Designing a nanobody against HypA

A tyrosine on a surface loop is the landmark of this site on the hydrogenase maturation factor HypA from Lachnospiraceae. The site also includes a short strand and a mix of nonpolar and charged side chains. All structures and binding effects described here are computed, not measured.

Target sequence: MHEMSYIMRLAKMAIDTATSNNAKSVESVSIQVGEMTGLIPEYLKRYYPKAVQGTILEGSMLQIEYLPVLVRCRNCSCEYHPDRSNEYLCPSCHGSGSDLLKGREFLIKNIVIND

Starting nanobody: QVQLVESGGGLVQPGGSLRLSCAASGFTFSSYAMTWVRQAPGKGPEWIATIFSSGSEIYADSTKGRFTISRDNAKNTLYLQMTSLKPEDTALYYCARVEGPGFGHWVLEYRGPGTQVTVSS

The predicted pose of the binder on its target:
């Protein structure tokens, strides 16, 4: 399952971080998830309790910041969210080339621990 | 049956150029956004660029403007023009069909076997 494999890797990273900071338990794990990952926040939240069962993370809250795609137009440097309404073209100059600025994140932003 | 077959990889010196091709069959190529992904040994897949049916292109920052994605809908072919190649570009390069609305769902199920690019002195 796509989301489950990602959440398992996330859990391992969070456990390693909490352990290296001598945590007794973890209150919450906050992550950023980019639109381009294809991950659905609702599914990540659903699988998280199973992924962390029996670990230092058990009972902790998963908090997700969802980041929409943001690009910079190569022609005019306008920063925009490409969407279907303008066929993903730059809204300012109608240029077709862009560079991704945000939207592929999958990372831990912070962990709140109890010690 | 959806089929994607990459070609054009090879051994190249740093600073060199390669043009990758992806031949598509079994679906209406012009109706889908298409993407290039690469995977280096021991690493997870890395998204490179996506081209929409409109011709709009989005590139990963890691390409540093050195790569150009393009498509020829009449030939059902996707391209990746790579220039100024560096050793860190060494990877297996795949094309993939983007599934679903928006950006967030490129599904590796509909991808080719890949073509190897090796950048070495």
């Amino acid at each position: 399952m796509h989301e489950m494999s990602y959440i398992m890797r996330l859990a391992k990273m969070a456990i390693d971080t909490a352990t290296s900071n001598n945590a007794k338990s973890v209150e919450s794990v906050s992550i950023q998830v980019g639109e381009m990952t294809g991950l659905i926040p609702e599914y990540l939240k659903r699988y998280y309790p199973k992924a962390v069962q029996g670990t230092i993370l058990e009972g902790s809250m998963l908090q997700i910041e969802y980041l929409p795609v943001l690009v910079r137009c190569r022609n005019c440097s306008c920063e925009y969210h490409p969407d279907r309404s303008n066929e993903y073209l730059c809204p300012s100059c109608h240029g077709s080339g862009s560079d991704l600025l945000k939207g592929r994140e999958f990372l831990i932003k912070n962990i709140v621990i109890n010690d | 049956q959806v089929q994607l077959v990459e070609s054009g990889g090879g051994l190249v010196q740093p600073g060199g150029s390669l043009r990758l091709s992806c031949a598509a069959s079994g679906f209406t190529f012009s109706s889908y956004a298409m993407t290039w992904v690469r995977q280096a040994p021991g690493k997870g897949p890395e998204w490179i660029a996506t081209i929409f049916s409109s011709g709009s292109e989005i590139y990963a920052d890691s390409t540093k403007g050195r790569f150009t994605i393009s498509r020829d809908n009449a030939k059902n072919t996707l391209y990746l023009q790579m220039t100024s190649l560096k050793p860190e570009d060494t990877a297996l390069y795949y094309c993939a069909r983007v599934e679903g609305p928006g950006f967030g769902h490129w599904v590796l199920e509909y991808r080719g076997p890949g073509t190897q690019v090796t950048v070495s002195s």

Numbering runs sequentially along each chain, without an antibody scheme. At the start, the binder's CDR2 pairs backbone to backbone with target Ser96, Ser98 and Leu100, while CDR2 and CDR3 both meet the loop tyrosine, Tyr88. Binder framework residue Trp47 lies against target Met36, Leu100 and Arg104. Each variant is made from the best binder so far, called the template, and compared with it.

What does Glu57Thr in CDR2 do? Predicted affinity is higher, and this variant becomes the template. Position 57 keeps its backbone hydrogen bonds with target Ser96 and Ser98, and the threonine side chain adds one to the Ser96 backbone. The benefit need not come from that bond, since a short, uncharged residue may simply suit this spot better than glutamate.

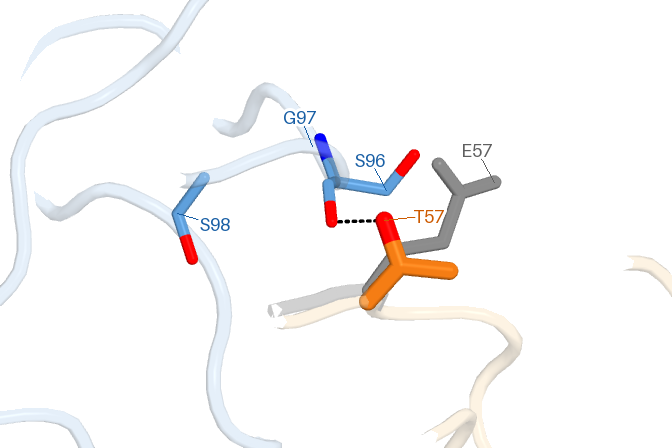
Glu57Thr, with the old side chain in gray, the new one in orange, and target Ser96, Gly97 and Ser98 in blue. Here and below, any dashes link polar atoms that lie close in one sampled model; a bond that most other predictions lack is treated as absent in the text.

How does Ile58Leu in CDR2 fare together with Phe103Glu in CDR3? The predicted effect is strongly negative, and the template stays. Ile58 normally rests against target Val71 and Leu100, and Phe103 against a patch including Glu35, Val69, Pro82 and Tyr88, but this variant cannot be placed reliably. A carboxylate near Glu35 could be unfavorable, though the pair does not reveal which edit is responsible.

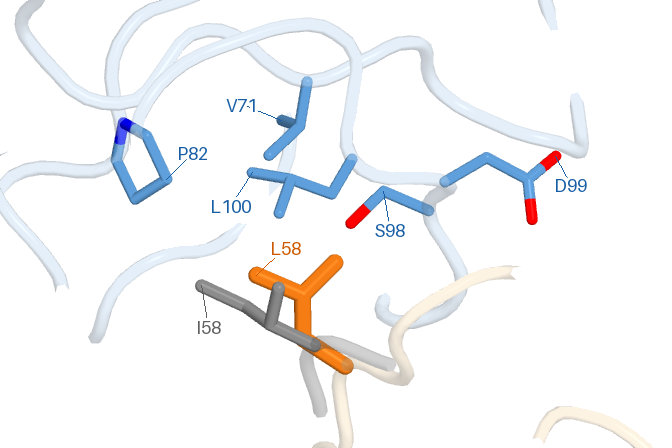
Ile58Leu beside target Val71, Pro82 and Leu100.

What follows from Gly55Ala in CDR2? Predicted affinity is about the same, and the edit is not kept. Glycine and alanine both only graze target Ser96, so the added methyl group probably has little to interact with.

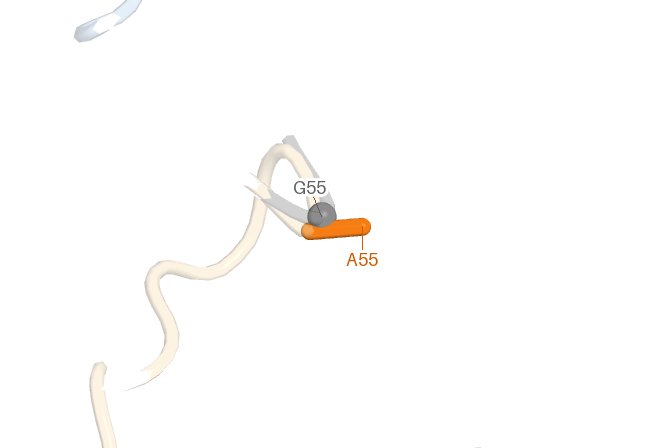
Gly55Ala, with no target residue close enough to be drawn.

What if Ile58Leu is paired with Gly102Leu in CDR3? Predicted affinity is far lower, so neither edit is kept. In the template, Gly102 merely brushes target Tyr88, while Ile58 sits against Val71 and Leu100. The variant yields no dependable model of the complex, leaving its contacts unknown.

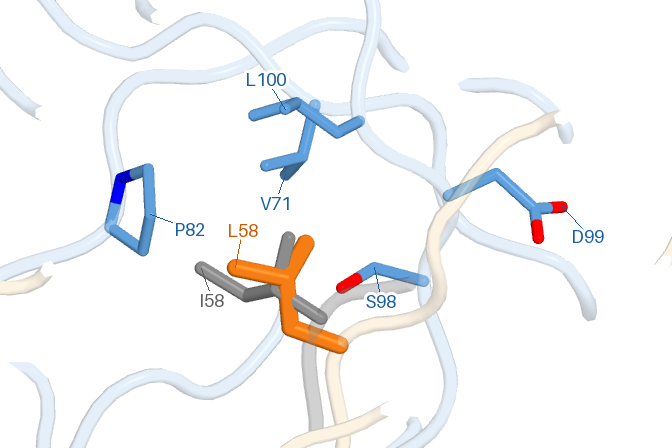
The Ile58Leu edit of this pair, near target Val71, Ser98 and Leu100.

What does Ile58Leu do alone? The predicted effect is again strongly negative, and isoleucine stays. The fit against target Val71 and Leu100 gives way to an uncertain placement, so this edit would suffice to explain both earlier losses. Isoleucine branches next to the backbone and favors an extended strand, which may help CDR2 pair with the target in a way that the equally large leucine does not.

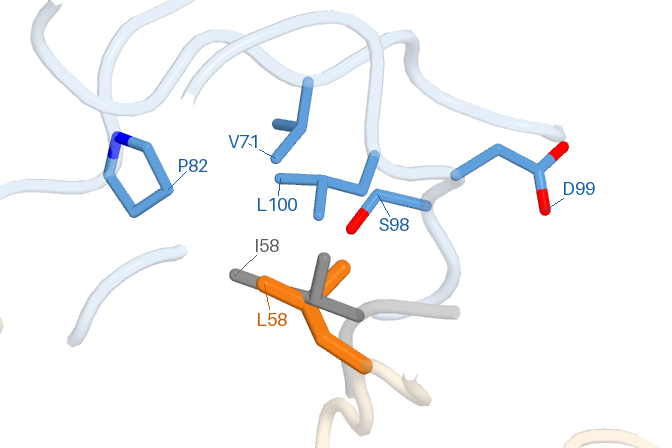
Ile58Leu alone, with target Val71, Asp99 and Leu100.

How does the design respond to Phe52Gly in CDR2? Predicted affinity hardly changes, and the template keeps phenylalanine. Position 52 loses most of its contact with target Tyr88, but the binder shifts. Its Ala33 now meets Tyr88, and its Ser54 reaches target Leu89 and bonds to the side chain of Glu87 instead of the backbone. These gains may offset the missing ring and the contacts lost between binder Trp47 and target Leu100, and between binder Ser56 and Tyr88.

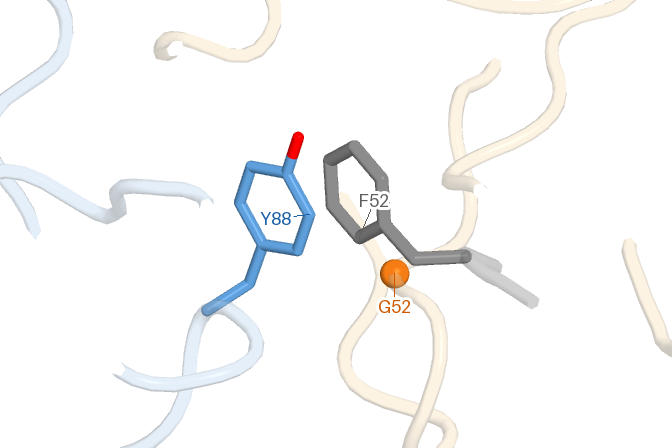
Phe52Gly next to target Tyr88.

And what of Phe52His? Predicted affinity is lower, so the edit is dropped. Histidine still lies against target Tyr88, but binder Phe103 loses touch with target Glu35 and Val69. Since glycine is tolerated, lost bulk is an unlikely cause, and a polar ring may instead unsettle the neighboring packing.

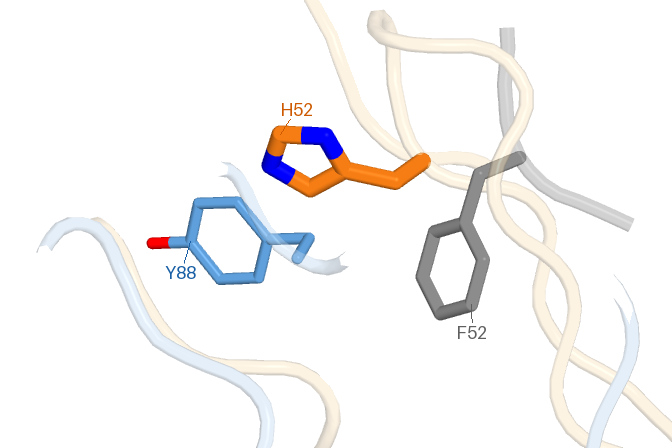
Phe52His next to target Tyr88.

What happens when Ser56Ile and Ile58Leu are combined in CDR2? The predicted effect is large and negative, leaving the template unchanged. Ser56 normally touches target Tyr88 and hydrogen bonds to the backbones of Tyr88 and Ser96, but no trustworthy arrangement emerges for this variant. Ile58Leu causes such a loss alone, so Ser56Ile cannot be judged.

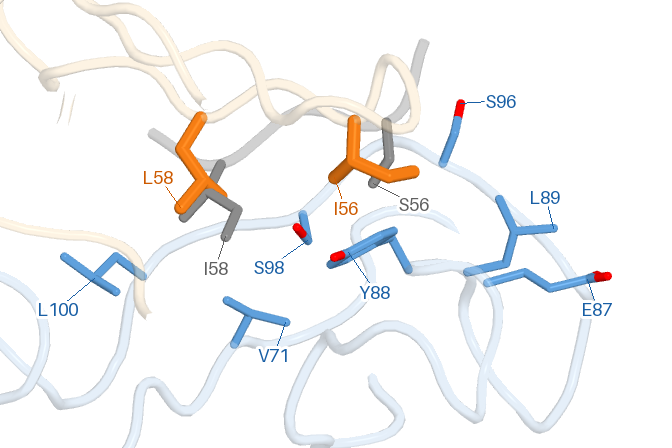
Ser56Ile and Ile58Leu among target Val71, Tyr88, Ser96 and Leu100.

What does Ser56Ala bring? Predicted affinity is higher, and the edit joins Thr57 in the template. Alanine gives up the serine's hydrogen bonds to the target backbone while staying against Tyr88. The contacts alone do not explain the gain, but those bonds may not have repaid the cost of stripping water from the hydroxyl.

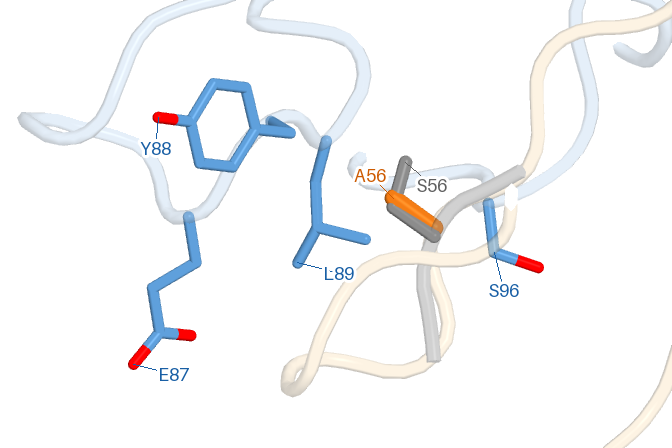
Ser56Ala with target Glu87, Tyr88, Leu89 and Ser96.

How do Phe103Leu and Trp106Glu act together in CDR3? Their predicted effect is positive, and both are carried forward. Leucine keeps the template's contacts with target Glu35, Val69, Pro82 and Tyr88. Where Trp106 only skimmed target Arg104, glutamate forms a salt bridge with it, and binder His105 gains contact with target Thr37. The charge pairing is a plausible contributor, but neither edit is tested alone.

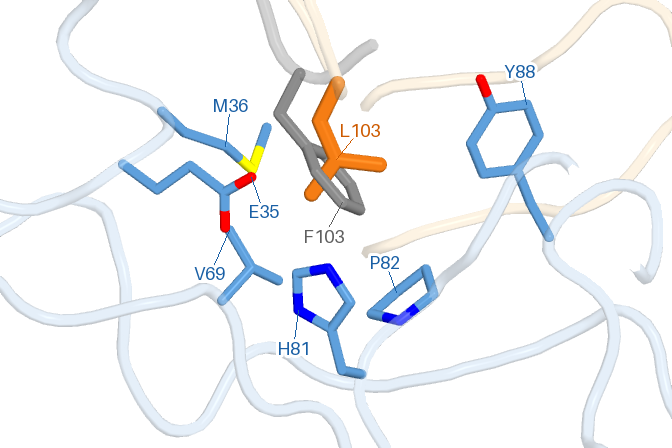
Phe103Leu among target Glu35, Val69, Pro82 and Tyr88.

What comes of Phe52Ile with Ile58Pro? Predicted affinity is much lower, and both edits are discarded. The original residues meet target Tyr88 and the Val71 and Leu100 patch, respectively, whereas the variant has no convincing position on HypA. Proline may distort the paired stretch of CDR2, although its share of the loss is not isolated.

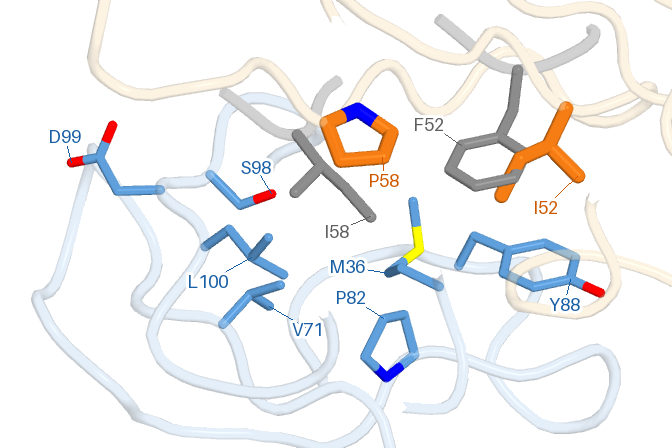
Ile58Pro and Phe52Ile with target Val71, Tyr88 and Leu100.

How does Tyr59Pro in CDR2 fare? The predicted effect is strongly negative, so tyrosine stays. Tyr59 leans on target Arg74 and makes backbone hydrogen bonds with Ser98 and Leu100, while proline makes only glancing contact with Arg74, Ser98 and Asp99. Proline has no amide hydrogen to donate, which probably breaks the strand pairing. The binder also loses Thr57's side-chain bond and Glu106's salt bridge, and new contacts, including a salt bridge from binder Lys64 to target Asp99, do not compensate.

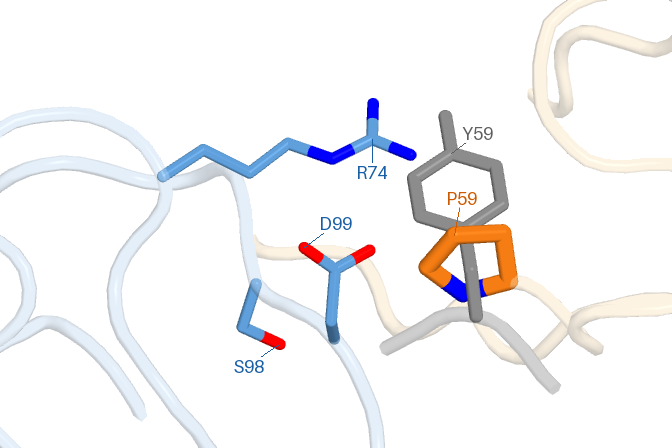
Tyr59Pro beside target Arg74, Ser98 and Asp99.

What does Ile58Leu do on the current template? Predicted affinity is lower, though less drastically than before, and isoleucine is retained. This time the complex can be modelled, with leucine touching target Met36, Ser98 and Asp99 as well as Val71 and Leu100. The wider contact does not explain the loss, which suggests that shape or backbone preference matters more here.

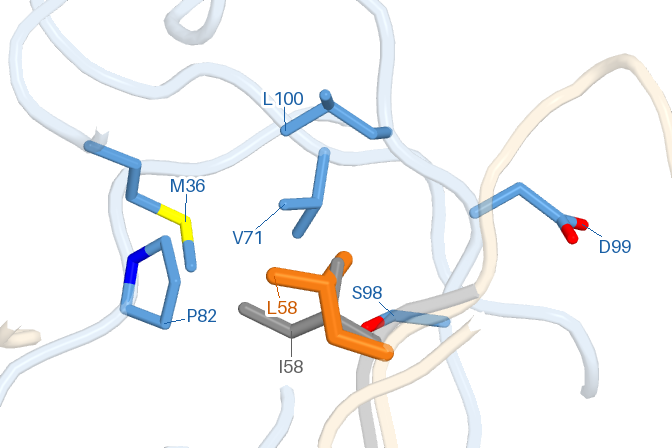
Ile58Leu with target Met36, Val71, Ser98, Asp99 and Leu100.

What is the result of Thr57Ser? The predicted effect is roughly neutral, and threonine remains. Serine preserves the backbone bonds with target Ser96 and Ser98 but lacks the side-chain bond to Ser96. That bond therefore seems dispensable, and the earlier gain more likely came from replacing the long, charged glutamate.

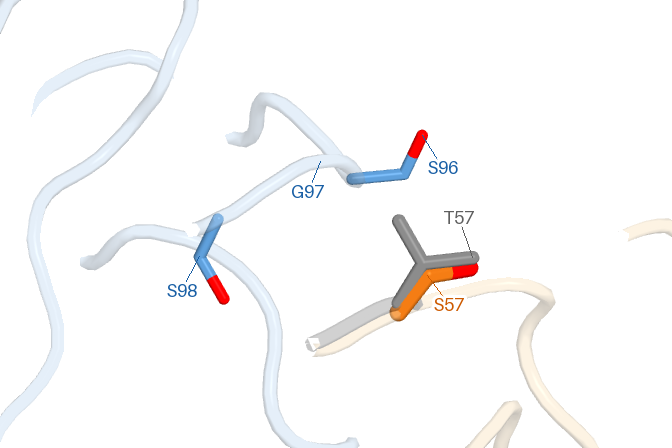
Thr57Ser alongside target Ser96, Gly97 and Ser98.

Where does Phe52Trp leave the design? Predicted affinity is essentially unchanged, and the edit is not adopted. Tryptophan rests against target Tyr88 as phenylalanine does, and the backbone of binder Gly102 gains a hydrogen bond to that tyrosine. The larger ring and the new bond appear to bring no net benefit.

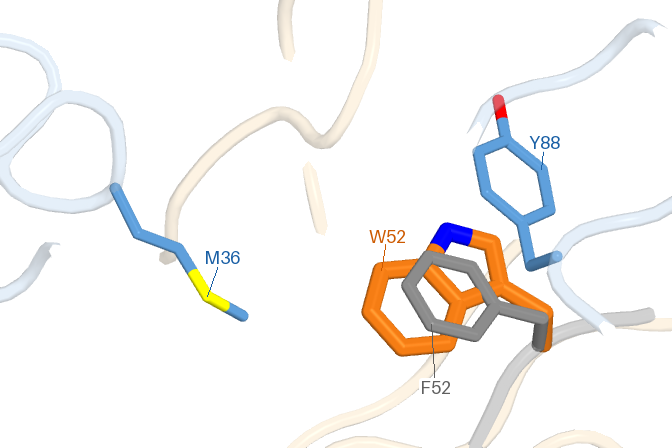
Phe52Trp next to target Tyr88.

What does Leu103Tyr do in CDR3? Predicted affinity is lower, so leucine stays. Tyrosine keeps the contacts with target Glu35, Val69, Pro82 and Tyr88 and adds hydrogen bonds to Glu35 and the Pro82 backbone. Fitting a hydroxyl-bearing ring into this largely nonpolar patch may cost more than those bonds return.

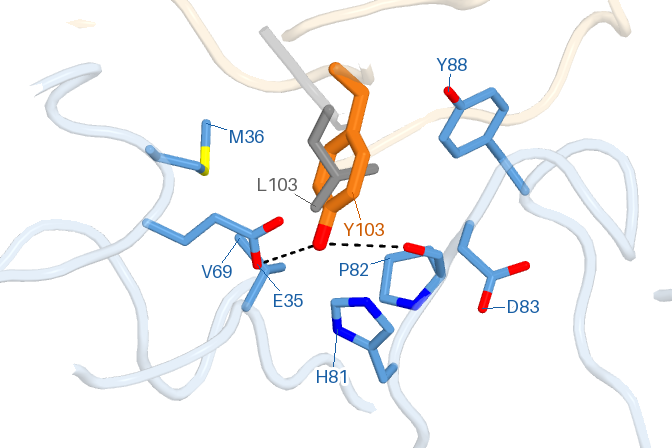
Leu103Tyr among target Glu35, Val69, Pro82 and Tyr88.

The best design carries Ser56Ala, Glu57Thr, Phe103Leu and Trp106Glu. Its predicted affinity is far higher than that of the start, and its interface is modelled with confidence.

Final sequence: QVQLVESGGGLVQPGGSLRLSCAASGFTFSSYAMTWVRQAPGKGPEWIATIFSSGATIYADSTKGRFTISRDNAKNTLYLQMTSLKPEDTALYYCARVEGPGLGHEVLEYRGPGTQVTVSS

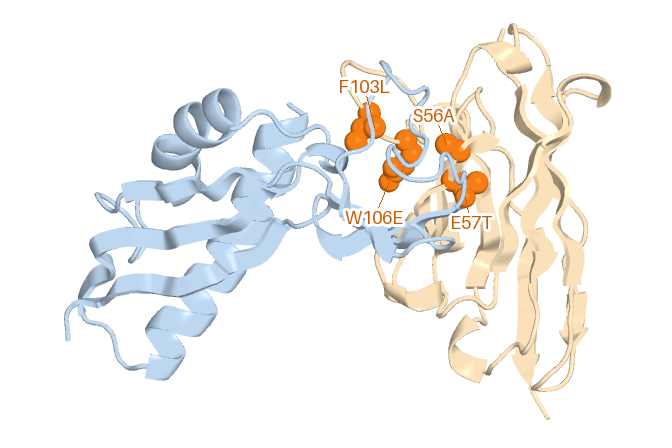
The whole final complex, with the target in pale blue, the binder in pale orange and the side chains that differ from the start as orange spheres.

The predictions favor a binder whose residues 57 to 59 pair backbone to backbone with target Ser96, Ser98 and Leu100. That stretch does best with threonine or serine at 57, isoleucine at 58 against target Val71 and Leu100, and Tyr59 retained beside target Arg74. Around target Tyr88, the favored residues are a small, nonpolar alanine at binder position 56 and a nonpolar side chain at 103, where leucine does well in combination with a Glu106 that pairs with target Arg104. Binder position 52 accepts phenylalanine, tryptophan or glycine, and 55 accepts glycine or alanine.

The predictions argue against leucine at 58, proline in the paired stretch, histidine at 52 and tyrosine at 103. On this surface, they reward intact backbone pairing and well-shaped nonpolar contacts more consistently than extra side-chain hydrogen bonds.